# Fitting a nanobody to a charged strand and a small nonpolar patch

Charged side chains are comfortable in water, and a binder that covers them has to offer something in exchange. This site, on an antibiotic biosynthesis monooxygenase from Hyphomicrobiales, sets acidic and basic residues side by side, next to a strand with exposed backbone and a nonpolar patch of alanine and proline. A nanobody must accommodate all three at once.

Target sequence: MTARRDGYAVIVTFAVEPAYREAFRHAILGNASASRTLEPGCSVFDVCESEDGSEVFLYEIYDSEAAFREHLATDHFRRFDALVAPWVVDKRVKTYHRLVKD

Starting nanobody: DVQLVESGGGSVQAGGSLRLSCAASGRISGAGIHAWFRQAPGKEREFVVAIRKNEGPMSYADSVKGRFTISVDNAKDTVYLQMNSLKPEDTAVYYCAAIGWDDNMRRRKRYWGLGTQVTVSS

In silico complex, binder last:
Amino acid sequence: MTARRDGYAVIVTFAVEPAYREAFRHAILGNASASRTLEPGCSVFDVCESEDGSEVFLYEIYDSEAAFREHLATDHFRRFDALVAPWVVDKRVKTYHRLVKD
Amino acid sequence: DVQLVESGGGSVQAGGSLRLSCAASGRISGAGIHAWFRQAPGKEREFVVAIRKNEGPMSYADSVKGRFTISVDNAKDTVYLQMNSLKPEDTAVYYCAAIGWDDNMRRRKRYWGLGTQVTVSS
């Protein structure tokens, strides 16, 4: 059995200020929709939240690291990032090469 | 670590102006976002305005639009808040914040200054 790398996975977590959780939810769902609709290189953009909404978890799959860099340069991401940055106490990003069976 | 020191607070009559400064030291890599928050007595800290250093102002709270202007002097690593047409409702401690990535671009944190008092009398 052999494996190959096919896809670039990005995991993001946000810790969000209580007063801005509803606004953040609307903003991130808009960015997720725009990413999947406007970016051919983005195949997955899942938005999950903790029980009380204090933490938001993103699971994103891109065709490549280059496709992820293109995502970071888009107008919809840049507007989203600018809007929410002051509301977020802590943002963490981890990246992976997705493994698939040949 | 990032250190932030606010200055320029004080007392002013309604309709007056103040300019707050926030001197940043230490290293902020990545996006280079600065913001102002304020906290009135008995209330939670609220967002006022943010700026991305390379791109200009990002957003203003509705309550301050048209009256407050944020700017940056990159040479001095200093962020300014020009507050015009001040109202008694603007009375608060104003906090500078910086939002920056770590060296590996894996974690972005928000840092707080110590705050400066602004008092607007009727």

Every complex here is a computer model, and every binding outcome is a prediction drawn from such models. Numbering is sequential along each chain, with no antibody scheme.

At the start, the nanobody's CDR3 runs along the target strand from V89 to V93. CDR2 faces the helix carrying target R78, D81 and A82, while framework residues F37 and F47 cover target P86. Substitutions are all in the nanobody, and each mutant is compared with the template, the best design so far.

## A31N/R106T/R108M

With A31N/R106T/R108M, predicted affinity falls sharply. In the template, CDR3's R106 and R108 make backbone hydrogen bonds to target V93 and K91, and R108 forms a salt bridge with target D81. A31, in CDR1, has no steady contact. Methionine cannot keep that bridge, but the mutant has no reliable placement and the cause stays unassigned.

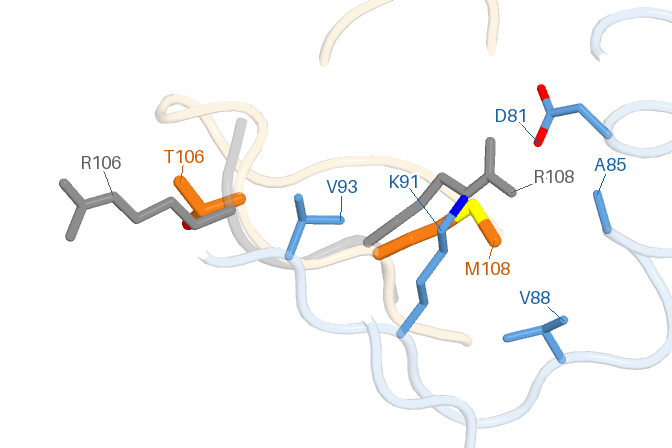
R108M and R106T near target D81, K91 and V93, with old side chains gray, new ones orange and target residues blue. Throughout, dashed lines are the polar contacts of just the one model drawn; the discussion ignores those that don't recur across predictions.

## I33L/W101G/R106N

I33L/W101G/R106N is expected to reduce affinity greatly. CDR3's W101 lies against target K91 and V93, and glycine removes that whole aromatic surface. This is a plausible cost, though CDR1's I33, which grazes target A85, changes too, as does R106. The model cannot settle on a bound arrangement.

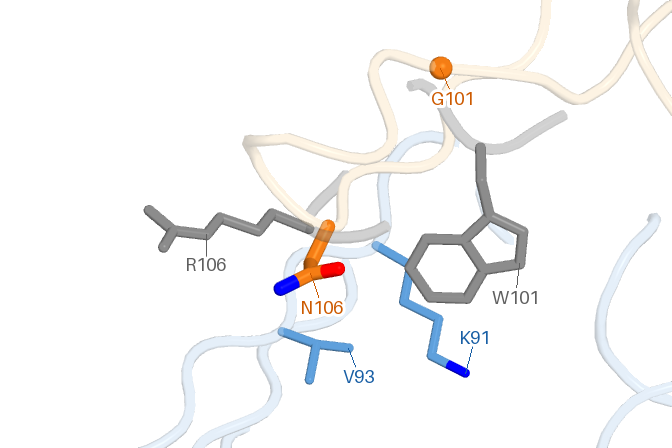
R106N and W101G beside target K91 and V93.

## I99W

I99W is predicted to be very harmful. CDR3's I99 only brushes target A85 and P86, but a light contact need not mean spare room. The much larger indole may crowd this patch, although the complex is too uncertain to show it.

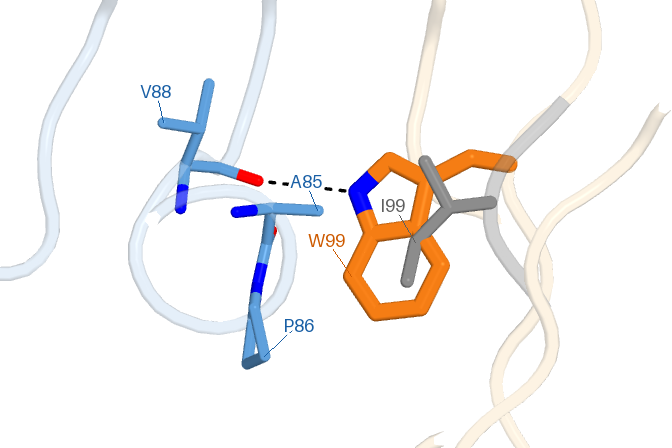
I99W near target A85, P86 and V88.

## R52F

Under R52F, predicted affinity falls. CDR2's R52 forms a salt bridge with target D81, and phenylalanine offers that carboxylate neither a charge nor a hydrogen-bond donor. No dependable complex emerges, but the lost pairing is a reasonable explanation.

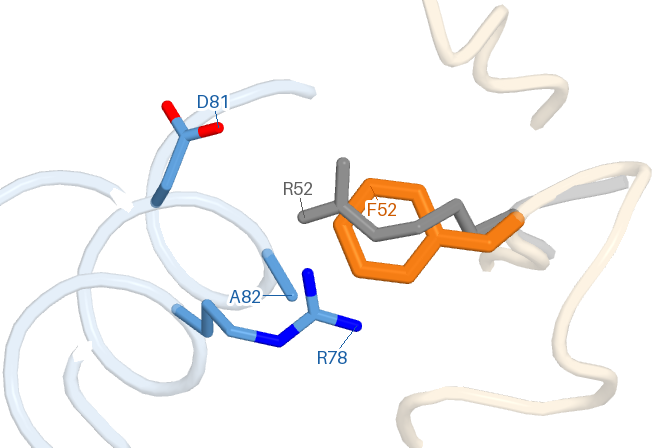
R52F beside target R78, D81 and A82.

## R110K

R110K raises predicted affinity and becomes the template. Lysine keeps this CDR3 position's salt bridge with target E17, its hydrogen bond to the P86 backbone, and its backbone pairing and packing with V89. Arginine's packing against E17 goes, as does the salt bridge between nanobody E55 and target R78. These contacts do not explain the gain.

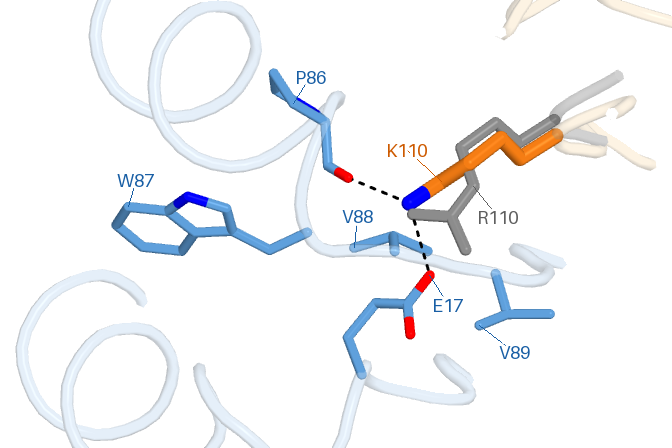
R110K among target E17, P86 and V89.

## R108Q

Predicted affinity drops steeply with R108Q. Glutamine removes a positive charge from beside target K91, but it also gives up the salt bridge to target D81. The mutant cannot be placed with confidence, suggesting that this template depends on the bridge.

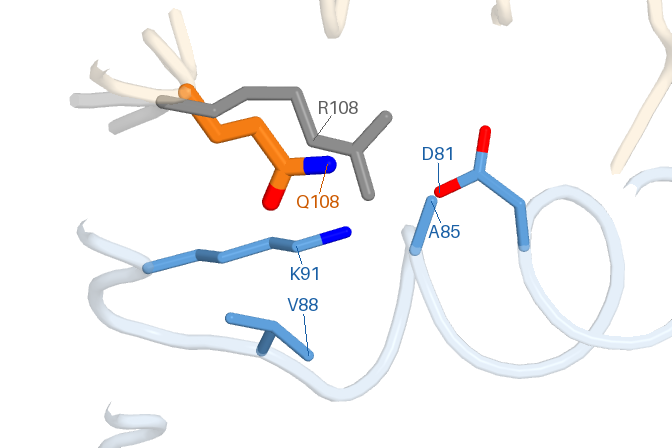
R108Q near target D81 and K91.

## I33H/R108Q/K110R

I33H/R108Q/K110R is expected to reduce affinity considerably. Where I33 only grazed target A85, H33 rests against both A82 and A85. Q108 keeps the backbone hydrogen bond and packing with target K91 but loses the D81 bridge. R110 still reaches target E17 and P86, without the backbone bond to V89. The extra packing apparently fails to offset the losses.

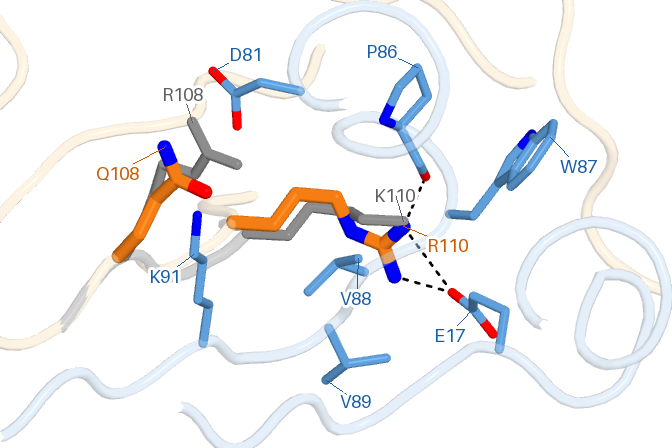
K110R and R108Q with target E17, D81, V89 and K91.

## R106W/R107Y/K110I

R106W/R107Y/K110I is predicted to do substantial harm. Alongside a bulky replacement at 106, it removes the CDR3 salt bridges from R107 to target D90 and from K110 to target E17. Leaving those acids unpaired could explain the result, but no trustworthy complex is available to check.

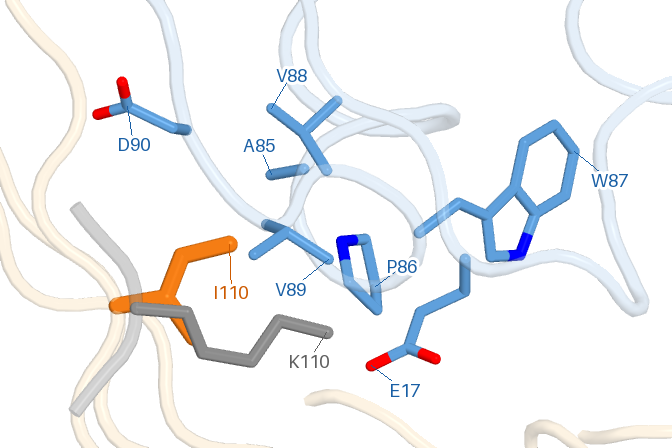
K110I near target E17, P86 and V89.

## I33L/R107I/R108N

For I33L/R107I/R108N, predicted affinity falls a long way. Isoleucine at 107 and asparagine at 108 cannot replace the arginines' ionic bonds to target D90 and D81, while leucine reshapes the light contact with target A85. The binding geometry is unresolved, and so is each substitution's share.

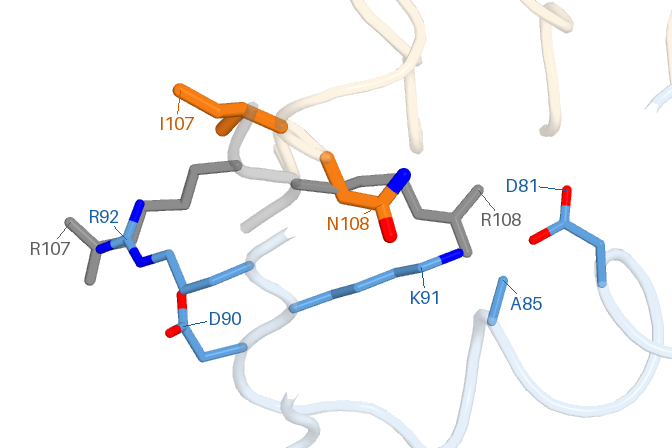
R107I and R108N beside target D81, D90 and R92.

## R107K/R108K/K110W

R107K/R108K/K110W is expected to reduce affinity severely, and yields no convincing complex. The lysines preserve charge near target D90 and D81, though with less reach and fewer donors than arginine. Tryptophan puts a neutral ring where K110 meets target E17, so this is no clean test of lysine.

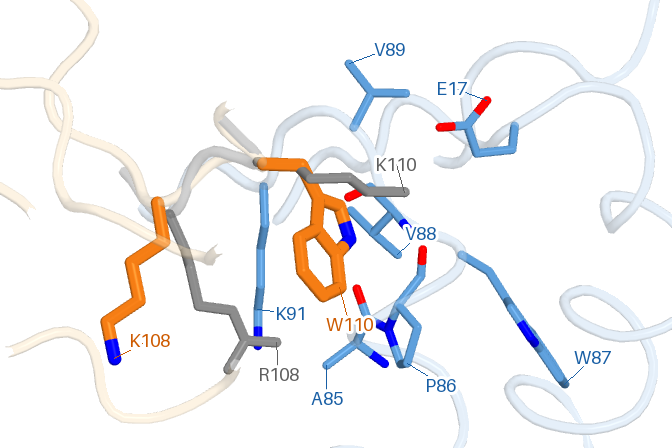
K110W and R108K, laid onto the template's pose, near target E17, V89 and K91.

## I99L

I99L lowers predicted affinity sharply. Leucine matches isoleucine in size and only moves the branch point, yet the model loses a clear placement. The faint contacts with target A85 and P86 do not explain this. Together with I99W, it suggests that isoleucine's shape matters, perhaps in supporting CDR3.

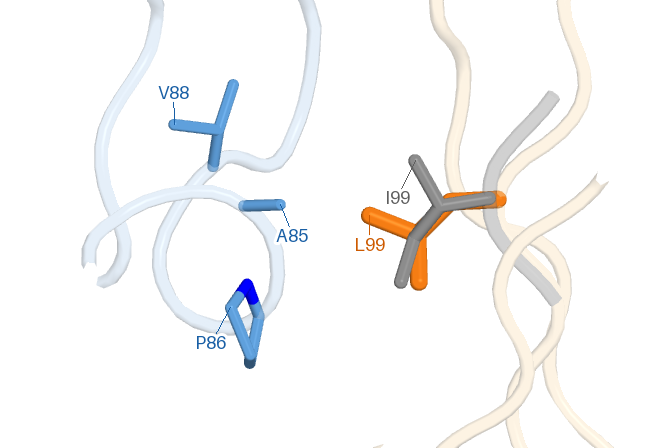
I99L near target A85, P86 and V88.

## W101M/R108V/K110R

W101M/R108V/K110R is predicted to be strongly harmful. Methionine offers target K91 and V93 less surface than tryptophan, valine cannot pair with target D81, and arginine reverses the earlier gain at 110. Any of these could contribute, and the mutant's position on the target is uncertain.

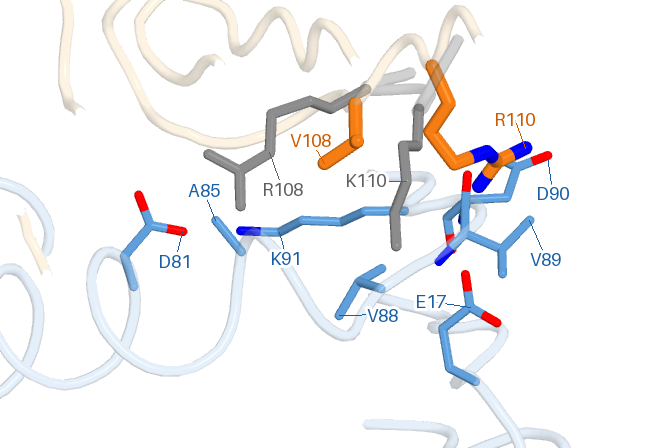
K110R and R108V, overlaid on the template's pose, with target E17, D81 and K91.

## R107Y

R107Y alone brings a large fall in predicted affinity. R107 lies along target D90 and R92, forming a salt bridge with the former despite the latter's like charge. Tyrosine would relieve that repulsion, yet no credible complex results. Pairing with D90 seems to matter more.

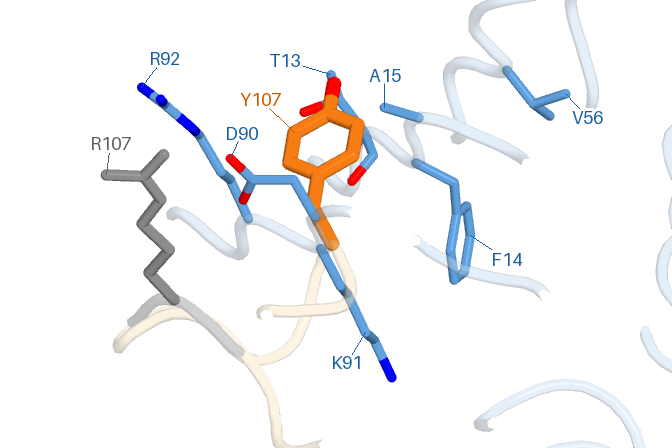
R107Y, superimposed on the template's pose, beside target D90, K91 and R92.

## P57I/R106T/K110R

P57I/R106T/K110R is expected to enhance affinity and is carried forward as the template. CDR2's P57 had no steady contact, whereas I57 nestles against target R78 and A82. T106 keeps the backbone hydrogen bond to target V93, which needs no particular side chain, and R110 keeps lysine's contacts.

Nearby, nanobody I33, A35 and R52 gain packing against target A85, P86 and A82 respectively, while M58 leaves A82. A closer fit to the helix is a plausible cause, but no substitution is isolated.

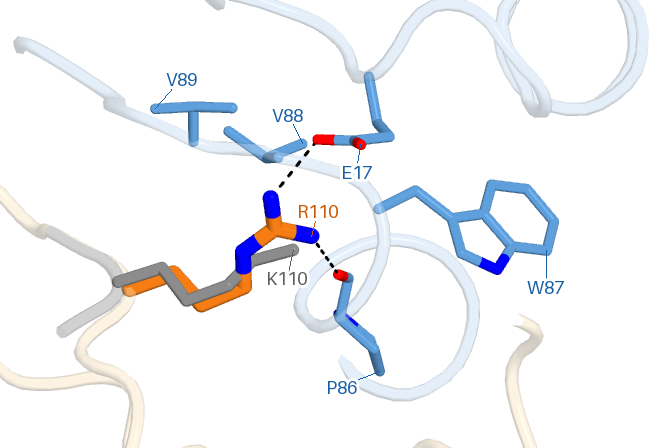
K110R with target E17, P86 and V89.

## I33H/R108Q

With I33H/R108Q, predicted affinity rises, and this mutant becomes the template. I33 lay against target D81 and A85, and H33 keeps the A85 contact while hydrogen-bonding to D81. Q108 gives up the D81 salt bridge but retains its backbone bond and packing with target K91, now without like-charge repulsion. Nanobody A35 loses contact with target P86.

The earlier I33H/R108Q/K110R mutant differs only in lacking P57I/R106T, and its histidine made no hydrogen bond to D81. The new background may position H33 to take over part of R108's job.

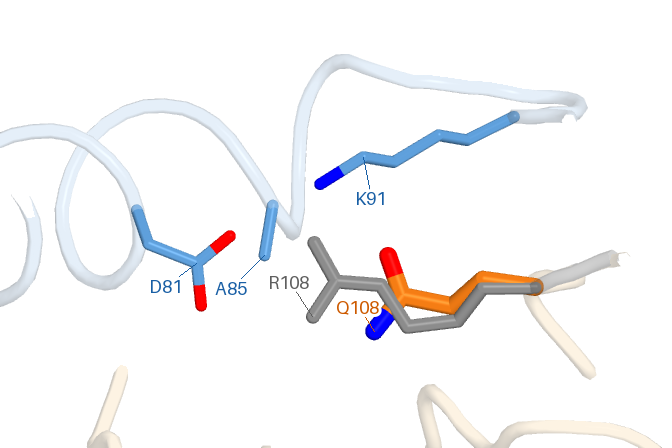
R108Q beside target D81, A85 and K91.

## R107L/R110G

R107L/R110G is predicted to be highly harmful. Leucine cannot form R107's salt bridge with target D90, and glycine strips away the side chain that reaches target E17 and the P86 backbone. Losing both anchors probably explains why the model finds no clear way to bind.

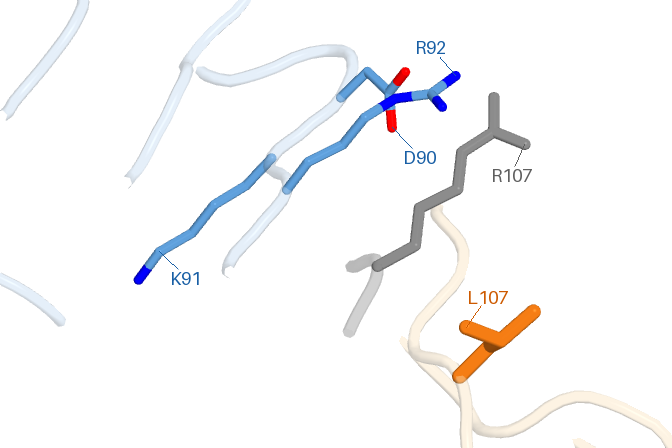
R107L, laid onto the template's pose, near target D90, K91 and R92.

## E55L/I57L/Q108M

After E55L/I57L/Q108M, predicted affinity falls steeply. CDR2's E55 pairs with target R78 in this template, which leucine cannot do. The other substitutions reshape I57's contact with target R78 and A82 and remove the amide beside target K91. With the complex poorly defined, their effects cannot be separated.

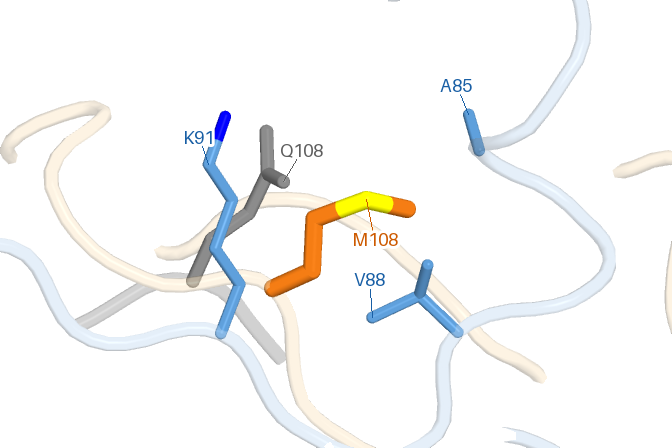
Q108M near target A85, V88 and K91.

## R107Y/K109Y

R107Y/K109Y is expected to reduce affinity markedly, again without a reliable placement. Tyrosine at 107 forfeits the bridge to target D90 and was already costly alone in an earlier template. CDR3's K109 only skims target V89 and D90, and its replacement's effect is unknown.

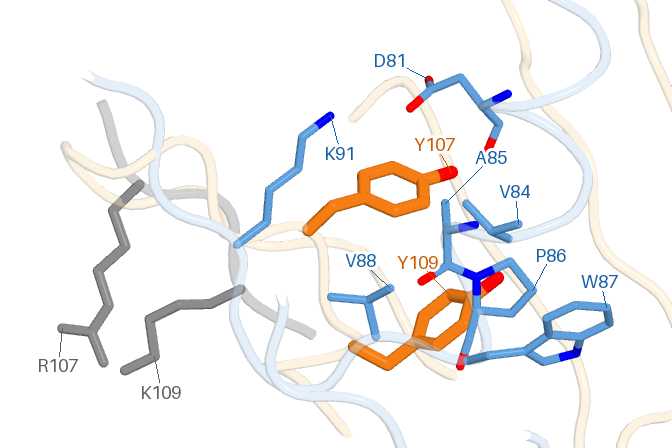
R107Y and K109Y, overlaid on the template's pose, with target D81, V88 and K91.

## R52Q/R110Q

R52Q/R110Q causes a large drop in predicted affinity. R52 pairs with target D81 and touches A82, close to the like charge of R78, while R110 pairs with target E17. Glutamine can donate hydrogen bonds but is shorter and neutral. The geometry is uncertain, though the result suggests that polarity alone cannot replace both charges.

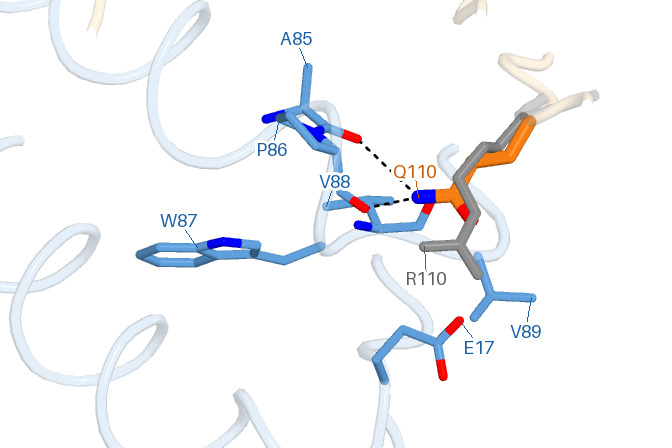
R110Q near target E17, P86 and V89.

## What this target wants

The best design carries I33H/P57I/R106T/R108Q. Its modelled interface is confident, and its predicted affinity is far above that of the starting nanobody.

Final sequence: DVQLVESGGGSVQAGGSLRLSCAASGRISGAGHHAWFRQAPGKEREFVVAIRKNEGIMSYADSVKGRFTISVDNAKDTVYLQMNSLKPEDTAVYYCAAIGWDDNMTRQKRYWGLGTQVTVSS

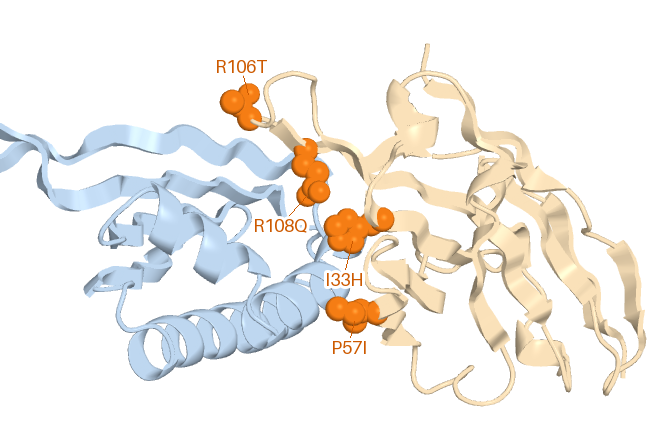
The final complex, with the target pale blue, the nanobody pale orange and side chains that differ from the start as orange spheres.

The predictions favor positive charges facing the target's acids: nanobody R52 for D81, R107 for D90, and arginine or lysine at 110 for E17. Single substitutions support the choices at 52 and 107 most directly. Nanobody E55 supplies the opposite charge for target R78.

Along the target strand, the favored design pairs its backbone at 106 and 108 with V93 and K91, and lays W101 across the same residues. Threonine serves at 106. Glutamine at 108 is favored only in the company of H33, I57 and T106, where histidine hydrogen-bonds to target D81.

Over the helical patch, the models favor close nonpolar packing: nanobody I57 against target R78 and A82, I99 against A85, and F37, F47 and A50 around P86, with F47 also meeting Y20. They argue against aromatic replacements at 52 and 107, leucine or tryptophan at 99, and removing a partner of a target acid without supplying another.